Side-chain changes in a minibinder against a cyanobacterial protein

The target was the pyridoxamine 5'-phosphate oxidase N-terminal domain-containing protein from Cyanophyceae.

Target sequence: MPKLSSEKLHQLYHDFTKQFKSVVLATTSEIGEPQASYAPCVMDKARNIYVFVSGLSAHTQNLTTTGKVSALFVQDESQTTQMFARQRLSYSCTASLLERDSELWQAIAQQFEARFGSIVELMIGLPDFRIFQLRPHSGRFVLGFGAAYDIDPNDLSQLIDRKEDNDQTEGG

Starting binder sequence: GALEILDEFLDFVYEYIDQTPQARRDLDEFARAFRAAEGGDVPFDEERHDPNVVRLYREFSAFVRRRNR

Folding the sequences together gives this model.
Amino acid sequence: MPKLSSEKLHQLYHDFTKQFKSVVLATTSEIGEPQASYAPCVMDKARNIYVFVSGLSAHTQNLTTTGKVSALFVQDESQTTQMFARQRLSYSCTASLLERDSELWQAIAQQFEARFGSIVELMIGLPDFRIFQLRPHSGRFVLGFGAAYDIDPNDLSQLIDRKEDNDQTEGG
Amino acid sequence: GALEILDEFLDFVYEYIDQTPQARRDLDEFARAFRAAEGGDVPFDEERHDPNVVRLYREFSAFVRRRNR
Repeated sequence: MPKLSSEKLHQLYHDFTKQFKSVVLATTSEIGEPQASYAPCVMDKARNIYVFVSGLSAHTQNLTTTGKVSALFVQDESQTTQMFARQRLSYSCTASLLERDSELWQAIAQQFEARFGSIVELMIGLPDFRIFQLRPHSGRFVLGFGAAYDIDPNDLSQLIDRKEDNDQTEGG
Repeated sequence: GALEILDEFLDFVYEYIDQTPQARRDLDEFARAFRAAEGGDVPFDEERHDPNVVRLYREFSAFVRRRNR
């Protein structure tokens, strides 16, 4: 990959999630059994992920009991020319159930309705359907060969370039 | 109607909601019984079925009844 300016790189990072209406989840049960799944999602400006889930799904119990999840956005294979460098973004997250009818719950439910249509009005009216907030605390963004970046745990809008980390700690 | 609402509900659940194998089998049974009763009341055996499916069925049935008034 040719080198990108920091501005272009961060724009690609911010735009990457806009192509996804769902997110792949890695959860575990209380006894450590892994579960791969997915859920419809929306994101907020702080890069929290909100997933729409049901008691029909094993991941709902896992989110409830462990409060932990890894969230993965991965580009379709049909759009990838080099599979070893497939574009992807993962976040390690804490998960919390949104309180039904809270201000935040209502705002996020409206975003789900806007994205997925009026059927969401039916689903959100059934107590079984729940919204979890996934709050990232670390992550990794891969754009291509030589273009893999950790997410700054102190500012999720920023990527860490390991070559430049030492300069920032001594700039005082 | 009730059956049209069921079809929209199932389309969403089957496309977007992962289900355990037991939950999927019970949901399929619920859907067949609901169609056979034309949206009317359908008893489920709570001892045989996934409690998450039973709970969801009850919620869905109550919603449909409110709409049919």

Every structure and outcome below reflects a computed view of the interface rather than a laboratory measurement.

The first step combined Q19A, N52Y and E59N. Binder Q19 had rested on target L56, N52 had hydrogen-bonded to the backbone of target G55, and E59 had lain along target L126, P127 and D128, hydrogen-bonding to the D128 backbone. With these changes, the modelled complex seemed more loosely bound than the starting design, which remained the baseline. No reliable pose emerged, and the individual effects could not be separated.

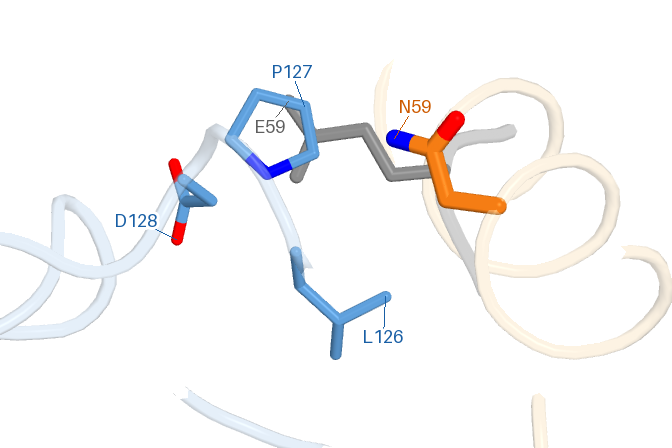
E59N beside target L126, P127 and D128, with the old side chain gray, the new one orange and target residues blue. The close-ups each come from a single predicted structure, whose polar contacts are dashed; the text counts only contacts that most of the models share.

E59Q alone then altered the glutamate bonded to target D128. In this variant, predicted binding was much weaker than in the baseline. The binder could not be placed confidently. Since glutamine is similar in size, the carboxylate probably mattered, perhaps as a stronger acceptor for a backbone NH.

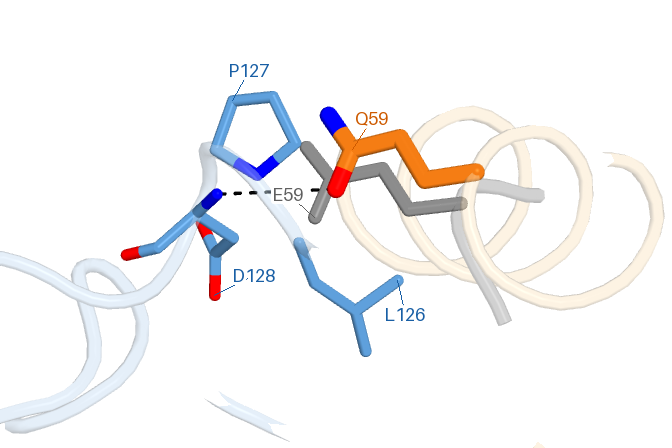
E59Q with target L126, P127 and D128.

F12L removed a first-helix ring that had touched target F52, I119 and M123. The complex was expected to form less readily. Its geometry was uncertain, but leucine may have filled this hydrophobic patch less completely than phenylalanine.

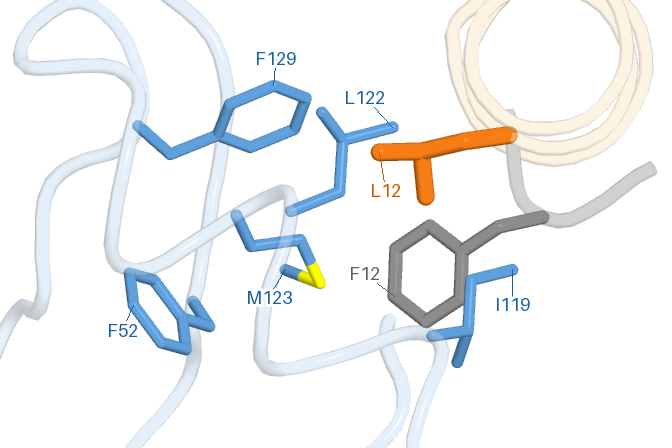
F12L among target F52, I119, L122, M123 and F129.

A23Q lengthened a second-helix residue lying against target L56. Compared with the baseline, it was predicted to roughly preserve affinity, and it was not kept. Glutamine added a hydrogen bond to that leucine's backbone, a gain possibly offset by contacts lost at binder F9, Y16 and Q19.

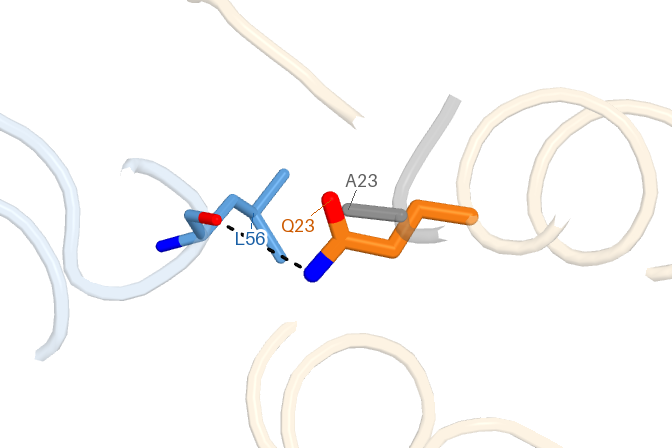
A23Q beside target L56.

Y14R replaced a first-helix tyrosine that had no persistent contact with the target. With it, the modelled complex seemed far more loosely bound. There was no dependable pose, and interface contacts did not explain the loss; the tyrosine may have supported the binder's own fold.

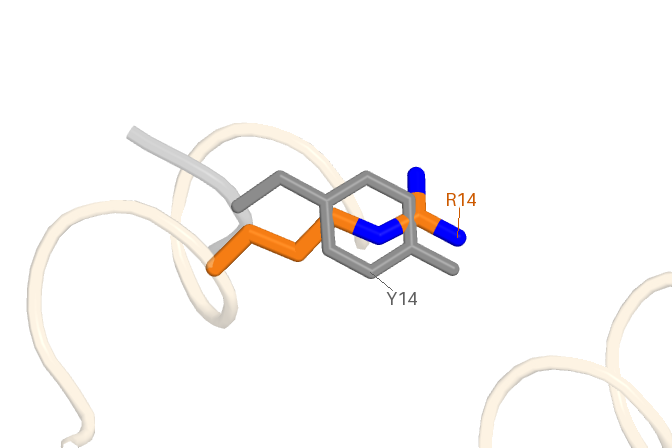
Y14R laid onto the earlier design's pose, with no target residue close enough to draw.

Q19L made the loop residue touching target L56 hydrophobic. In this variant, computed binding was weaker than in the baseline. The pose was unresolved, but pairing one leucine with another was apparently not enough to improve the site.

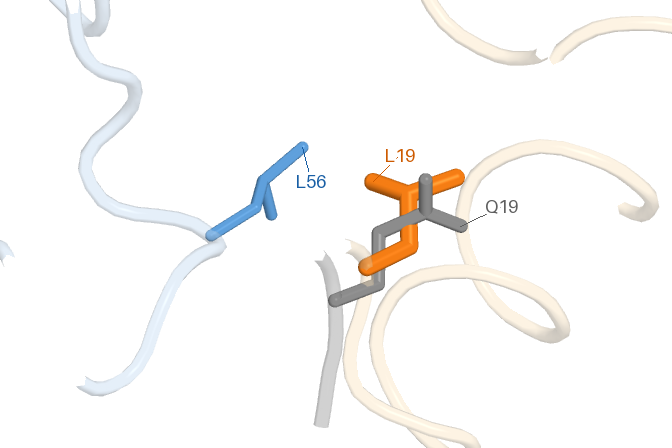
Q19L next to target L56.

The next step joined E8V, F9I and L56E. Binder E8 had grazed target I119, F9 had covered target M123, L126 and F129, and the binder's own L56, in its third helix, had met target L56, D128 and F129. The complex was expected to form much less readily. No trustworthy placement resulted. A new carboxylate among hydrophobic groups and near target D128 was a plausible cause, though it was not tested alone.

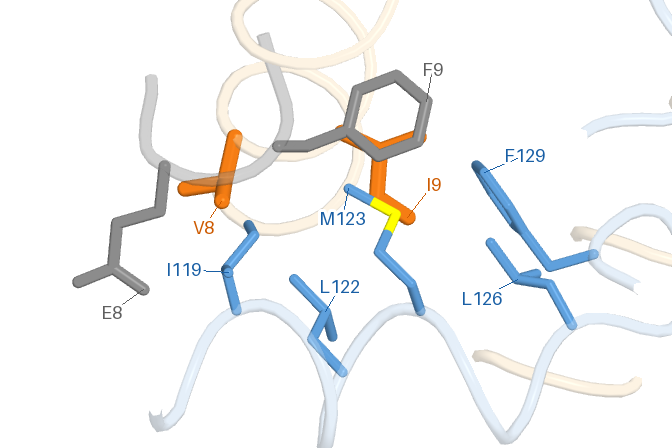
F9I and E8V with target I119, L122, M123, L126 and F129.

L56A shortened that same binder leucine, which had sat against target L56, D128 and F129. It was predicted to reduce affinity sharply relative to the baseline. Although new contacts could not be assigned, the result suggested a need for nonpolar bulk here.

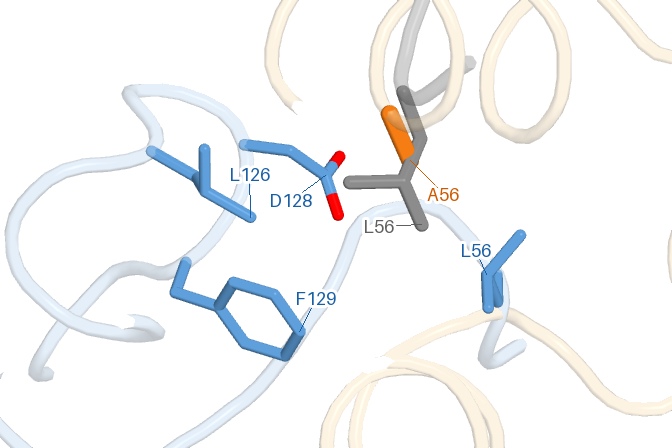
L56A laid onto the earlier design's pose, near target L56, L126, D128 and F129.

E15D shortened a first-helix residue whose backbone had hydrogen-bonded to target Y38. With this change, the modelled complex seemed more loosely bound. Aspartate only brushed Y38, and binder Y16 left target F116, although binder F63 reached target G125. Holding the negative charge closer to the backbone may have unsettled this end of the helix.

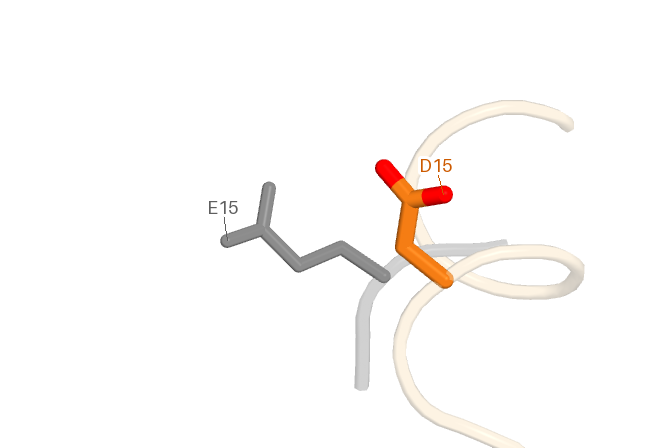
E15D, with no target residue near enough to be shown.

Q19W put a large ring in place of the glutamine on target L56. In this variant, predicted binding was weaker than in the baseline. As with leucine, no clear pose emerged, again suggesting that hydrophobic surface alone did not suit this loop.

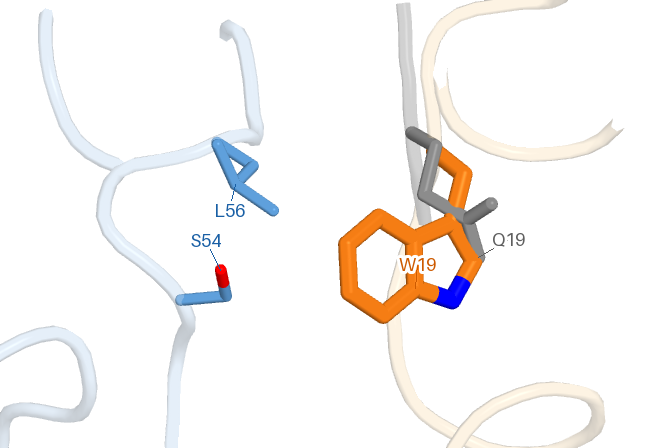
Q19W with target S54 and L56.

E15R reversed the charge of the residue whose backbone had bonded to target Y38. The complex was expected to form more readily, and this variant became the baseline. Arginine scarcely reached Y38, so direct contacts did not explain the gain. Because aspartate had fared worse, a more favorable charge balance or arginine's greater helix propensity seemed plausible.

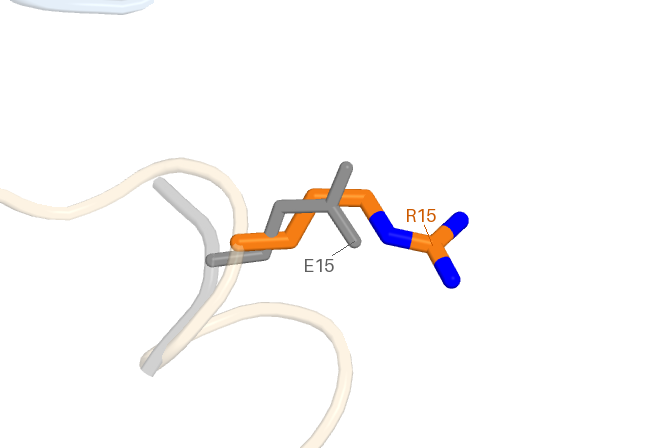
E15R, with no target residue within drawing range.

F9I, Q19I and N52P came together. In the baseline, binder F9 touched target M123 and F129, Q19 touched target L56, and N52 hydrogen-bonded to target G55. The combination was predicted to enhance affinity, and all three changes were carried forward. I9 lay against target I119, L122 and M123, I19 stayed on target L56, and P52 met target G55 and L56 without the hydrogen bond. Binder I5 and V13 also reached target L122 and F129, respectively. The first helix may have seated better, and proline may have steadied the start of the third, but no single change could be credited.

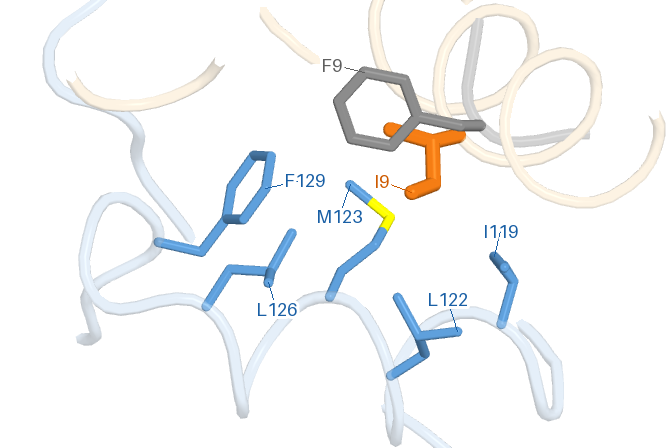
F9I among target I119, L122, M123, L126 and F129.

D18Y replaced a loop aspartate that had contacted target S37 and Y38 and hydrogen-bonded to the Y38 backbone. With it, the modelled complex seemed more loosely bound. Tyrosine kept the packing and the bond from its own backbone to target S57, but lost the bond to Y38. A small polar group probably fitted better here.

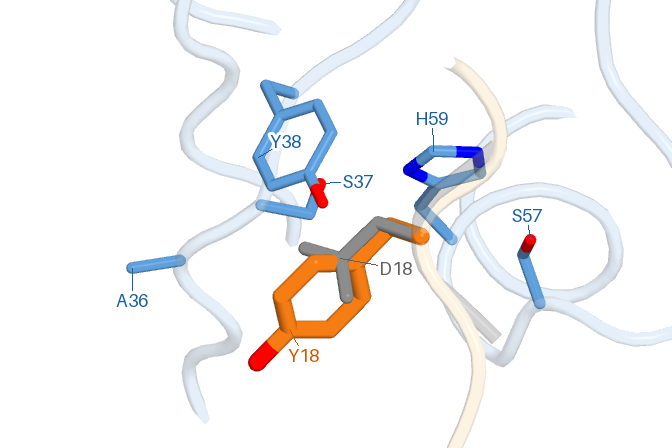
D18Y near target A36, S37, Y38, S57 and H59.

I17G, D18A and E59M followed. Binder I17 had touched target F52, S54 and F129, D18 had engaged target S37, Y38 and S57, and E59 had bonded to the backbone of target D128. In this variant, computed binding was far weaker than in the baseline. The binder had no convincing placement. Lost packing, a more flexible loop and the missing carboxylates could each have contributed.

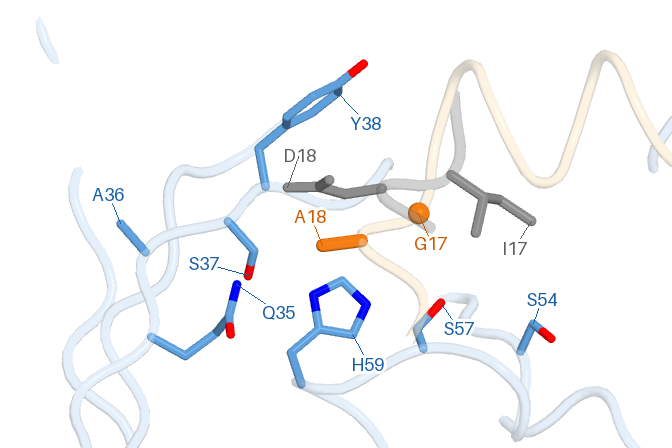
D18A and I17G with target residues including S37, Y38, S54 and S57.

F63W enlarged a third-helix ring resting on target L122. The complex was expected to form about as readily, and the baseline stood. Tryptophan still touched L122 while binder I5 lost it, so the extra surface appeared to add little.

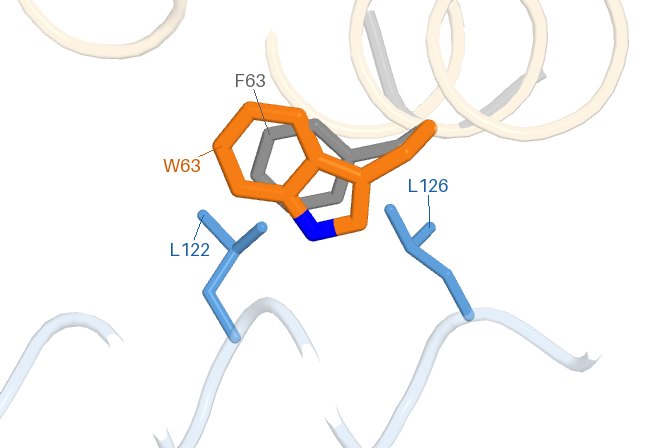
F63W beside target L122 and L126.

A23Q was then repeated on the current baseline, where alanine still touched target L56. It was predicted to enhance affinity and was retained. Glutamine again hydrogen-bonded to that leucine's backbone, while some contacts elsewhere lapsed, including the bond from binder D18 to target Y38. Since the same change had earlier been neutral, its value probably depended on the intervening changes, perhaps I19 and P52 around the same target leucine.

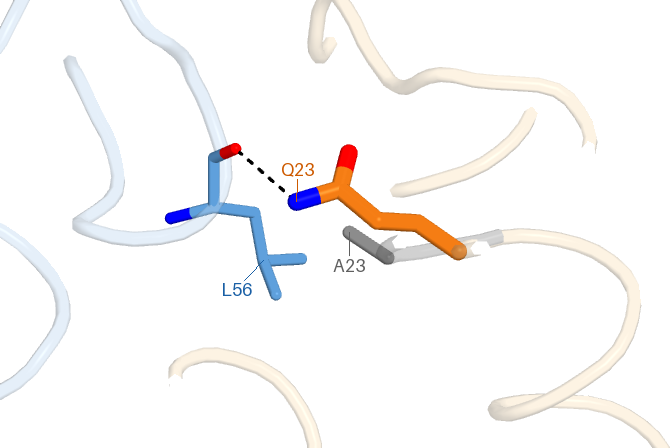
A23Q against target L56.

R15L, E59S and F63I were made together. Binder R15 had skimmed target Y38, E59 had touched target P127 and bonded to the D128 backbone despite the nearby like charge, and F63 had covered target L122 and L126. With these changes, the modelled complex seemed far more loosely bound. L15 made no lasting contact, S59 hardly reached P127, and I63 kept only L126. Losing the glutamate's hydrogen bond was a likely contributor, given E59Q, although this step did not isolate it.

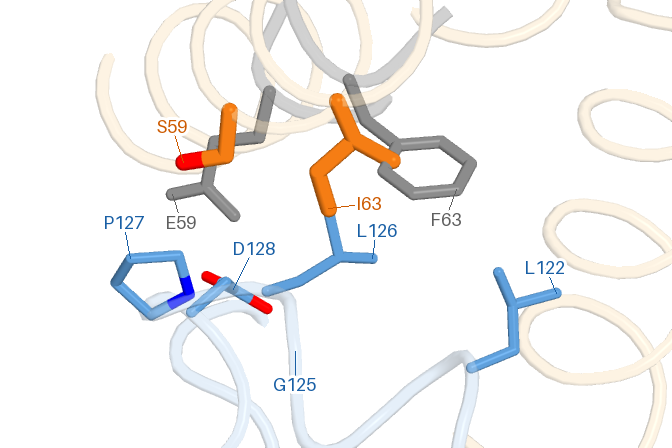
E59S and F63I with target L122, G125, L126, P127 and D128.

The best design overall carried F9I, E15R, Q19I, A23Q and N52P. It was predicted to bind far better than the starting design, with a confidently modelled interface.

Final binder sequence: GALEILDEILDFVYRYIDITPQQRRDLDEFARAFRAAEGGDVPFDEERHDPPVVRLYREFSAFVRRRNR

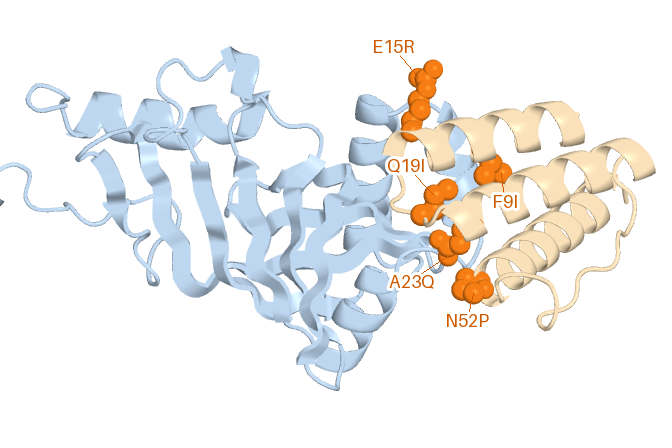
The whole final complex, with the target pale blue, the binder pale orange and side chains that differ from the start as orange spheres.

The predictions favored a binder that covered the target's hydrophobic surface at F52, F116, I119, L122, M123, L126 and F129. Binder I5, I9, F12, V13, Y16 and I17 supplied much of that cover, with phenylalanine preferred to leucine at position 12. The third helix added a full-sized leucine at 56 and an aromatic ring at 63. Around target L56, the favored arrangement combined binder I19, P52 and V53 with Q23 reaching the target backbone, although I19 and P52 were supported only jointly with I9.

Among the binder's other polar positions, the predictions favored glutamate at 59 for the backbone of target D128, aspartate over tyrosine at 18, and arginine over either acid at 15. They argued against neutralizing E59, shrinking binder F12 or L56, placing leucine or tryptophan alone at 19, and exchanging Y14 for arginine, even though that tyrosine made no steady contact with the target.